# Designing a nanobody against a DUF5063 protein

The target is a DUF5063 domain-containing protein from Bacteroidota.

Target sequence: MSVDNIAKTKDFITFVDRARNFCTFLETHQNDNYKSFISDIQKQLIELYTFARTLPDFDLPDRDIAEIDISDDDIRDLLSFTRKRLRGPFYWIVFDPTDHSDTASVCGDLVDDLGDMYKDIKTFLTGFDDADDDVKQNALWHLKWSFDNHWNDHCMNAIYAIHYFLKHAD

Starting nanobody, numbered sequentially along the chain: QVQLVESGGGLVQPGGSLRLSCAASGFTFSDYIMNWYRQVPGQGLEWVTSINTWGFPRYADSVKGRFTVSRDNPKSTVSLQMNSLKPEDTGVYYCMAHGSSFGEGKHWGQGTQVTVSS

Folding the sequences together gives this model.
Amino acid sequence: MSVDNIAKTKDFITFVDRARNFCTFLETHQNDNYKSFISDIQKQLIELYTFARTLPDFDLPDRDIAEIDISDDDIRDLLSFTRKRLRGPFYWIVFDPTDHSDTASVCGDLVDDLGDMYKDIKTFLTGFDDADDDVKQNALWHLKWSFDNHWNDHCMNAIYAIHYFLKHAD
Amino acid sequence: QVQLVESGGGLVQPGGSLRLSCAASGFTFSDYIMNWYRQVPGQGLEWVTSINTWGFPRYADSVKGRFTVSRDNPKSTVSLQMNSLKPEDTGVYYCMAHGSSFGEGKHWGQGTQVTVSS
């Protein structure tokens, strides 16, 4: 699917809006209300997942596109502030709940989930906002790939963890 | 091809220190959460500590303040500094790496013995 076709669909327009809101929400450092903070994150994660599920497969552009480089140090600094707004952001989860031969839990980390999502989504937005349609097309391909292979699991695990953090937030 | 190799175990007196190391190969180390587990004699595996892909650590209450985990992504290593060791810390210490997605996998080392005894 091409940039021109996807850019007109309501679900994709909504996804981009939610992606911008998610990145902006993590980039702001102002609100110390814990319960509101994790509740608002969870709502945004649910919406991101919902609309990302509607993404079609995209073609790569005909030419090579330079990798978009988001500073890991800048993300790490942002996440240090996010970590301070969270109260014990780790959780136990089975790595693959459908693998009945491995019932041991692993230590999940909400800061890691949010950081990995932020990097993938911010990389997408940076490429999609470029004036060059080949850069946009490459960003779309990488968005679908990164959802299917990386941040869909982070997103779902974070929604799960926040559900339980909210139960204990008082 | 995936390998995690622990080293630095040994015999130490109570109150002593050890530094464990885990060398990783065969995967993109910076994409994995690194963990230390221990097998206490007569008990199951116990989670000790984790360090996420951004370098933020977590500790079990039983080791908090005594143990320090660190990672060196360029060298593909995770380390565990163990101070003020107690007989209760005796066990086989395993390095474990897990990715965020099913396709990245979950990998265990072979373990290194730590014995705290007078």

Plausible as they may look, all the structures and binding effects here are computed predictions, not measurements.

## The acidic patch and the CDR3 loop

We need a binder at least as good as the starting one. Does the mutant with N to Q at position 52 and S to A at position 100 clear that bar? No, it is predicted to fall far short. The binder's N52 hydrogen-bonds to the target's D109 and rests against D112, while its S100 hydrogen-bonds to the target's H154. Glutamine may be too long and alanine lacks the hydroxyl, but with no reliable bound structure, neither can be singled out.

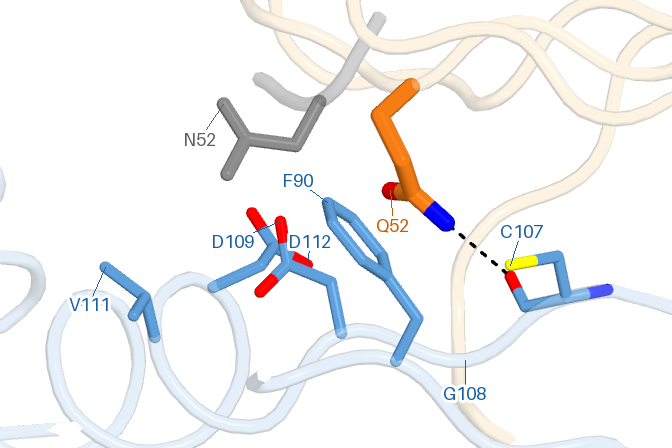
N to Q at position 52 near the target's D109 and D112, with the old side chain gray, the new one orange and target residues blue. Here and below, any dashes link polar atoms that lie close in one sampled model; the text goes by what most predictions agree on, which may be fewer bonds.

Is S to F at position 100 an upgrade? Yes, a predicted upgrade, and it becomes the current lead. Phenylalanine gives up serine's bond to the target's H154 and lies against its F95 and V106, where covering nonpolar surface plausibly helps. The binder's F102 also trades the target's D96 and D153 for N149, forming a hydrogen bond between backbones.

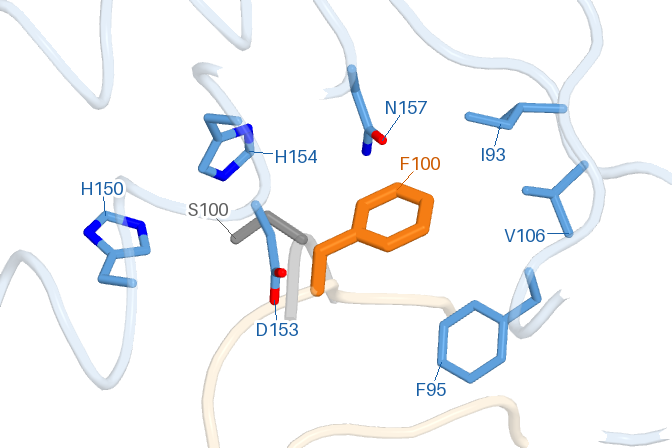
S to F at position 100, with the target's F95, V106 and H154.

G to A at position 99 with F to H at position 100: keep or toss? Either, since predicted binding is about the same, so the current lead stays. Position 99 grazes the target's F95 before and after. Histidine leaves the target's F95 and V106 and only brushes D153, H154 and N157. The contacts don't explain the tie, which suggests phenylalanine's packing is not the whole story.

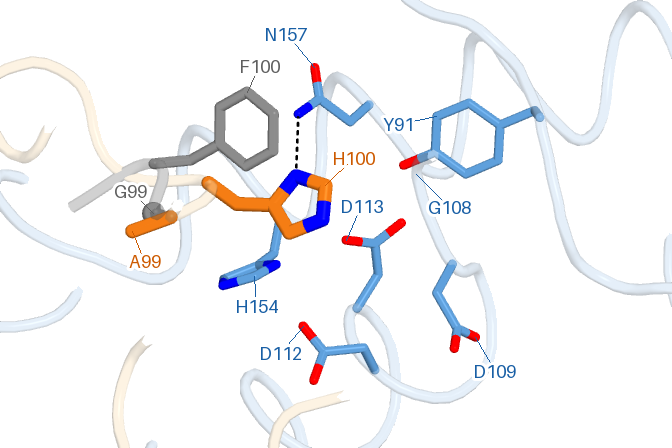
F to H at position 100 and G to A at position 99, with the target's D112, H154 and N157.

Does H to A at position 98 with S to H at position 101 match the current lead? No, it is predicted to fall short. The binder's H98 touches the target's F95 and V106 and hydrogen-bonds to the backbone of C107, whereas alanine makes no lasting contact. The new H101 adds a hydrogen bond to the target's H150, which apparently cannot compensate.

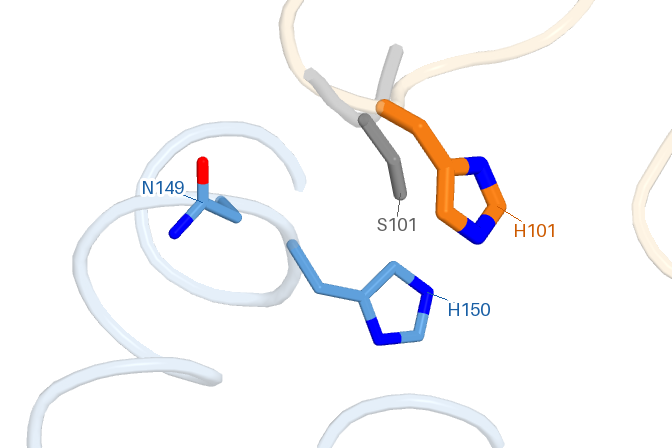
S to H at position 101, with the target's N149 and H150.

## Along the target's strands

Is R to I at position 58 with F to Y at position 102 an upgrade? Yes, the prediction improves, and both substitutions join the current lead. Isoleucine sits against the target's F90 as arginine did, and tyrosine keeps phenylalanine's packing and backbone bond with the target's N149. A compact, nonpolar side chain may suit F90 better, but the unchanged contacts cannot assign the credit.

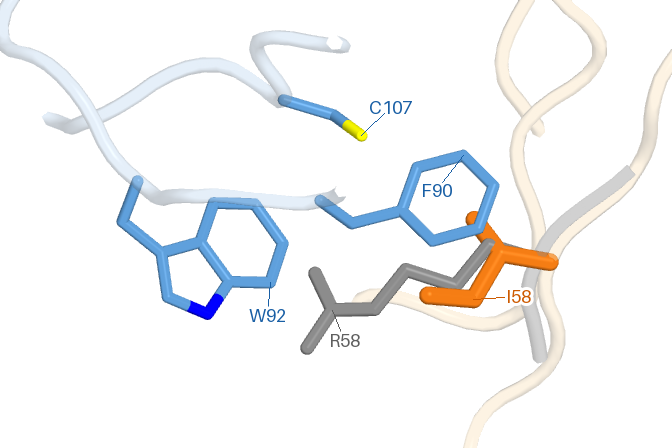
R to I at position 58, with the target's F90, W92 and C107.

W to K at position 54 with G to V at position 99: keep or toss? Toss; predicted binding is far worse. The binder's W54 spreads across the target's helices at D72, I75, L79, D112 and G115, hydrogen-bonding to D116 and, through its own backbone, to R76. G99 merely skims the target's F95. No trustworthy complex emerges, but the lost ring is the likelier culprit, even though lysine's charge complements the nearby aspartates.

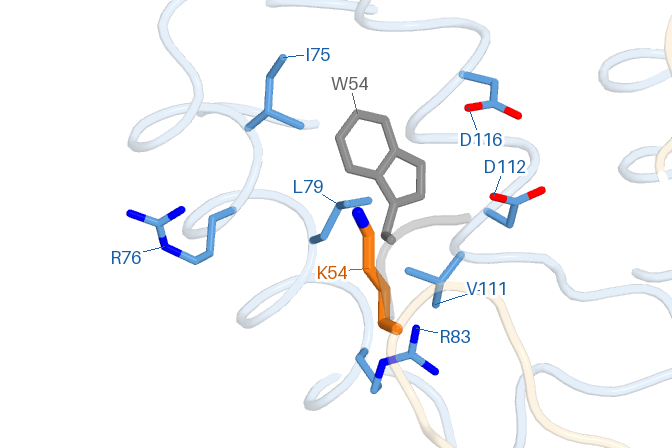
W to K at position 54, with the target's I75, L79, D112 and D116.

Does P to E at position 57 with G to I at position 105 equal the current lead? No, it is predicted to fall well short. Position 57 keeps its backbone bond to the target's R83, and position 105 still only grazes F95. The binder's I58 gains the target's D109, while its T53 stops packing against D112. These shifts hardly explain the drop; proline may brace the loop, or isoleucine may not fit where glycine does.

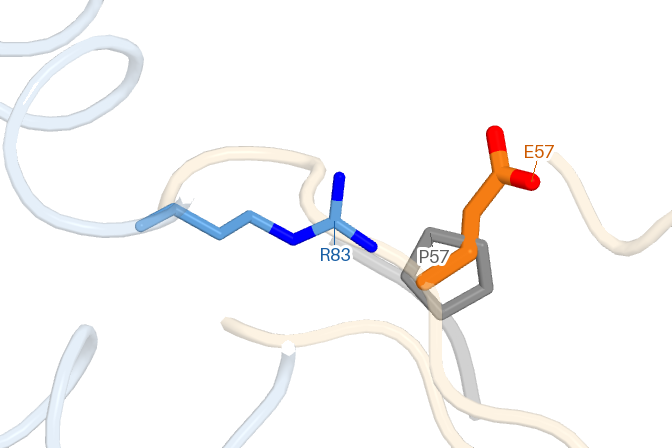
P to E at position 57, with the target's R83.

Is I to Y at position 58 with H to A at position 98 an upgrade? No, a predicted downgrade. Tyrosine extends from the target's F90 to P89 and D109, hydrogen-bonding to the latter. Alanine, however, loses histidine's hold on the target's V106 and C107, and the binder's W54 slips off D112. Those losses may mask any benefit from tyrosine.

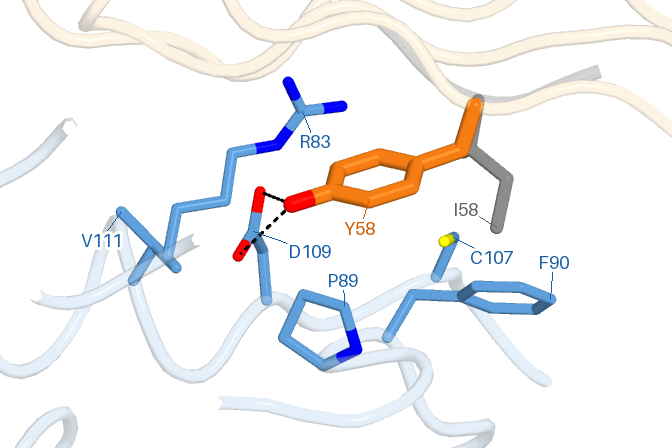
I to Y at position 58, with the target's P89, F90 and D109.

G to A at position 105: keep or toss? Either; predicted binding is essentially unaffected, and the current lead retains glycine. Both residues just brush the target's F95. There seems to be room for a methyl group, though that does not clear the bulkier isoleucine tried earlier.

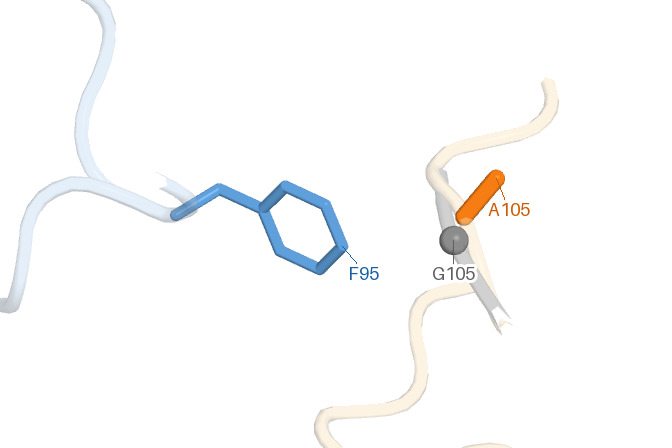
G to A at position 105, with the target's F95.

Does P to Q at position 57 with H to I at position 98 clear the bar? No, it is predicted to miss by a wide margin. Glutamine preserves the backbone bond to the target's R83. Isoleucine touches the target's F95 and V106, but its side chain cannot reproduce histidine's bond to C107, and the binder's S50 loses C107 too. Both mutants lacking P57 fare badly, hinting that its rigidity matters, though each carries another substitution.

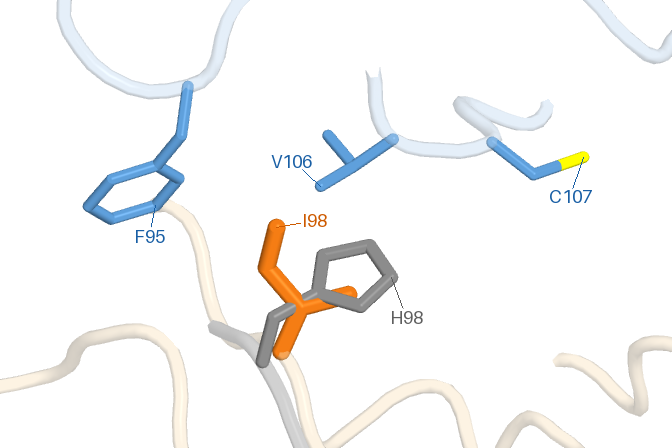
H to I at position 98, with the target's F95, V106 and C107.

Is H to A at position 98 an upgrade on its own? No, it is a downgrade in the prediction. Both the packing against the target's V106 and C107 and the bond to C107's backbone disappear. This isolates the value of H98, probably because its ring can both cover a strand and bond to its edge. The loss could also account for the earlier mutants carrying A98.

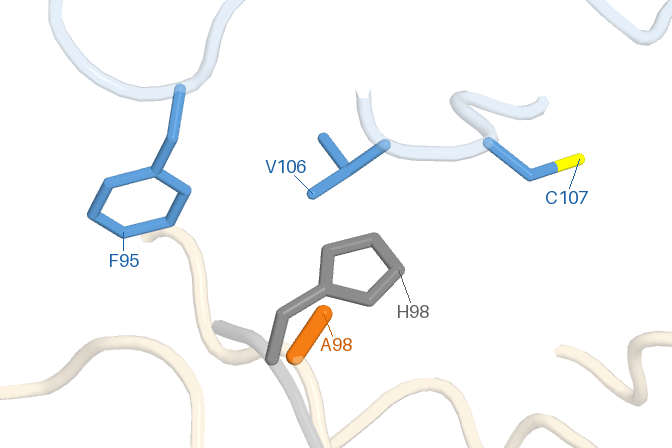
H to A at position 98 alone, with the target's F95, V106 and C107.

## CDR1 and the middle of CDR3

I to F at position 33 with G to S at position 99: keep or toss? Keep; predicted binding improves, and both enter the current lead. Isoleucine in CDR1 reaches only the target's D112, while phenylalanine also covers C107, G108 and D109. Glycine there has no side chain, so a flat ring can plausibly settle close to the strand. S99 still skims the target's F95, making F33 the likelier contributor, although it is not tested alone.

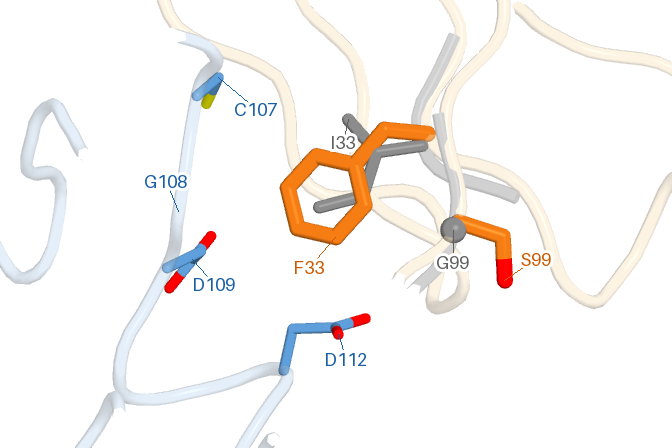
I to F at position 33 and G to S at position 99, with the target's C107, G108, D109 and D112.

Does S to L at position 99 with S to K at position 101 hold level with the current lead? No, it is predicted to fall short. Leucine has no more contact with the target's F95 than serine did. Lysine turns a light touch on the target's N149 and H150 into packing against N149, while the binder's Y102 loses its own packing and backbone bond there. The bulkier pair may be displacing a useful neighbor.

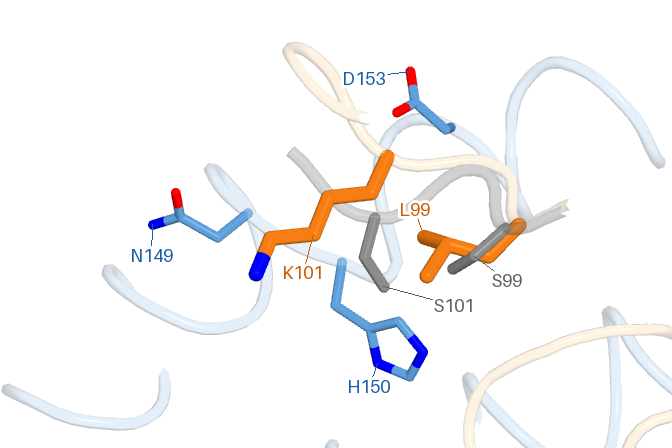
S to K at position 101 and S to L at position 99, with the target's N149, H150 and D153.

## The helical face and the loops around it

Is W to Y at position 54 with F to S at position 56 an upgrade? No, a large predicted downgrade. Tyrosine keeps the target's I75, L79 and D112 but loses tryptophan's wider reach and hydrogen bonds. The binder's F56 lies across the target's R76, L79, S80, R83 and V111, whereas serine offers only a bond to R83. The binder's N52 and T53 also loosen from D112, suggesting that the large rings help seat all of CDR2.

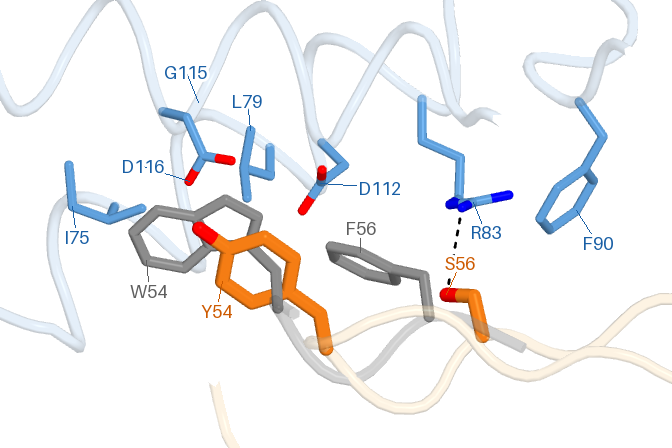
W to Y at position 54 and F to S at position 56, with the target's I75, L79, R83 and D116.

F to L at position 56: keep or toss? Toss; computed binding worsens sharply. Leucine keeps the target's R83 and picks up F90, but abandons R76, L79, S80 and V111. The binder's N52 and T53 again lose contacts with the target's D112, despite gains elsewhere at H150 and W145. Being hydrophobic is evidently not enough here; shape and reach seem to count.

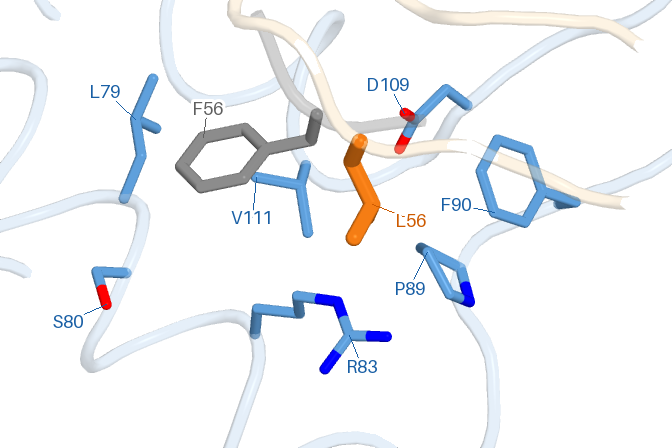
F to L at position 56, with the target's L79, R83, F90 and V111.

Does N to R at position 52 with T to V at position 53 measure up to the current lead? No, it is predicted to land far below. Arginine forms salt bridges with the target's D112 and D116 but gives up asparagine's bond to D109. Valine lacks threonine's hydroxyl, loses its bonds to the target's D112 and only grazes R76. The binder's W54 loses its hydrogen bonds as well, so the added charge seems a poor exchange for a closely fitted network.

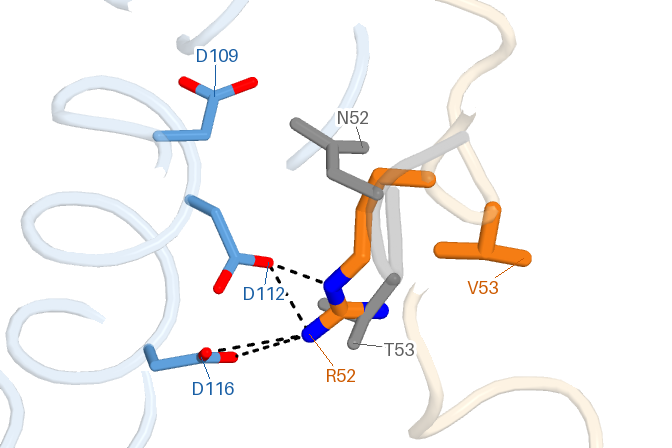
N to R at position 52 and T to V at position 53, with the target's D109, D112 and D116.

Is F to M at position 56 with Y to H at position 102 an upgrade? No, a predicted downgrade. Methionine holds the target's L79 and V111 but loses R76, S80 and R83. Histidine preserves tyrosine's contacts with the target's N149, so position 56 is the likelier cause. Retaining L79 and V111 may be why the drop is milder than with leucine.

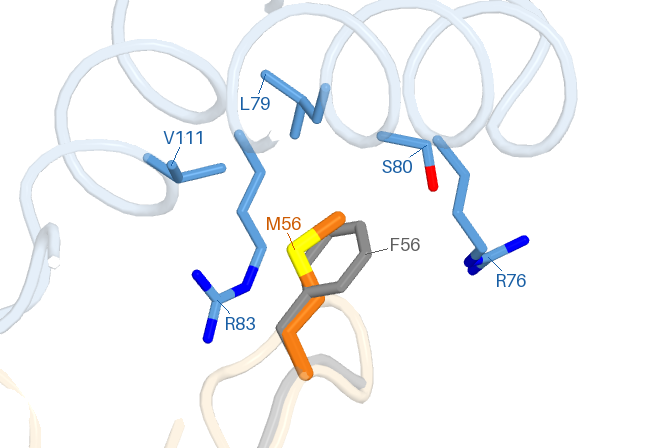
F to M at position 56, with the target's R76, L79, S80, R83 and V111.

S to D at position 99: keep or toss? Either; expected binding is about the same, so serine stays. Both side chains merely brush the target's F95, and the binder's F56 loses the target's R76 without evident cost. Position 99 seems peripheral enough to accept a charge.

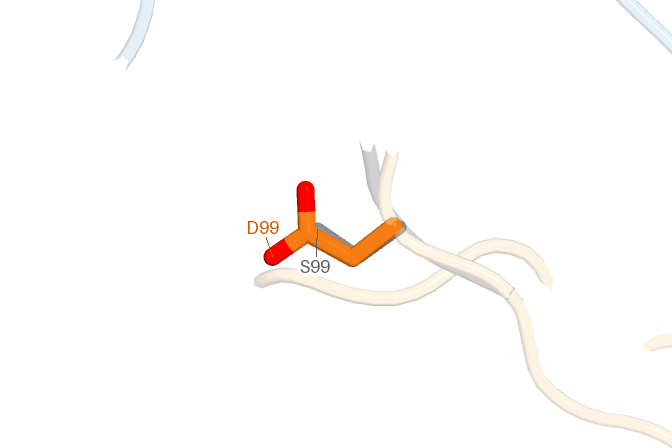
S to D at position 99, with no target residue close enough to be drawn.

## What this target wants

The best design carries five substitutions: I to F at position 33, R to I at 58, G to S at 99, S to F at 100 and F to Y at 102. It is predicted to bind far better than the start, with a confidently modelled interface.

Its sequence: QVQLVESGGGLVQPGGSLRLSCAASGFTFSDYFMNWYRQVPGQGLEWVTSINTWGFPIYADSVKGRFTVSRDNPKSTVSLQMNSLKPEDTGVYYCMAHSFSYGEGKHWGQGTQVTVSS

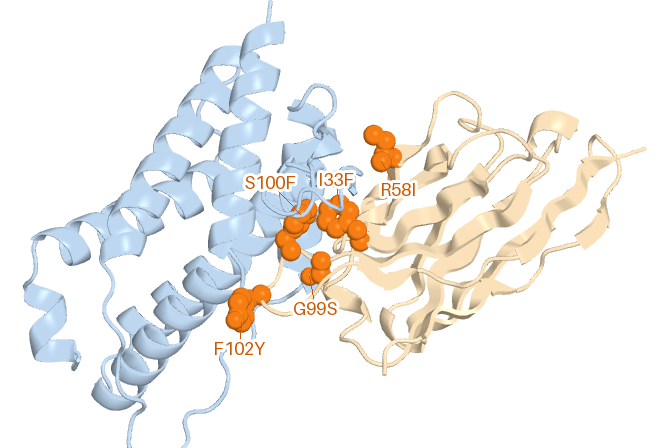
The whole final complex, with the target pale blue, the binder pale orange and the side chains that differ from the start as orange spheres.

The predictions favor broad aromatic side chains against the target's helices: W54 over I75 and L79, and F56 over L79, R83 and V111. Beside them, they favor the short, polar N52 and T53, bonded to the target's D109 and D112, and proline at 57. Of these positions, only 56 is tested alone.

Along the target's strands, the modelled binder does best with H98 bonded to the backbone of C107 and F100 over I93, F95 and V106, though histidine at 100 ties in one pairing. F33 across the target's C107 to D109, I58 on F90 and Y102 at N149 are also favored, but each arrives with a second substitution. The binder's positions 99 and 105 tolerate small changes.

The predictions argue against replacing the rings at 54, 56 and 98 with smaller or more flexible side chains, and against crowding the loop around 101. They also discourage adding positive charge simply because the target's surface is acidic, at least where it displaces a well-fitted residue.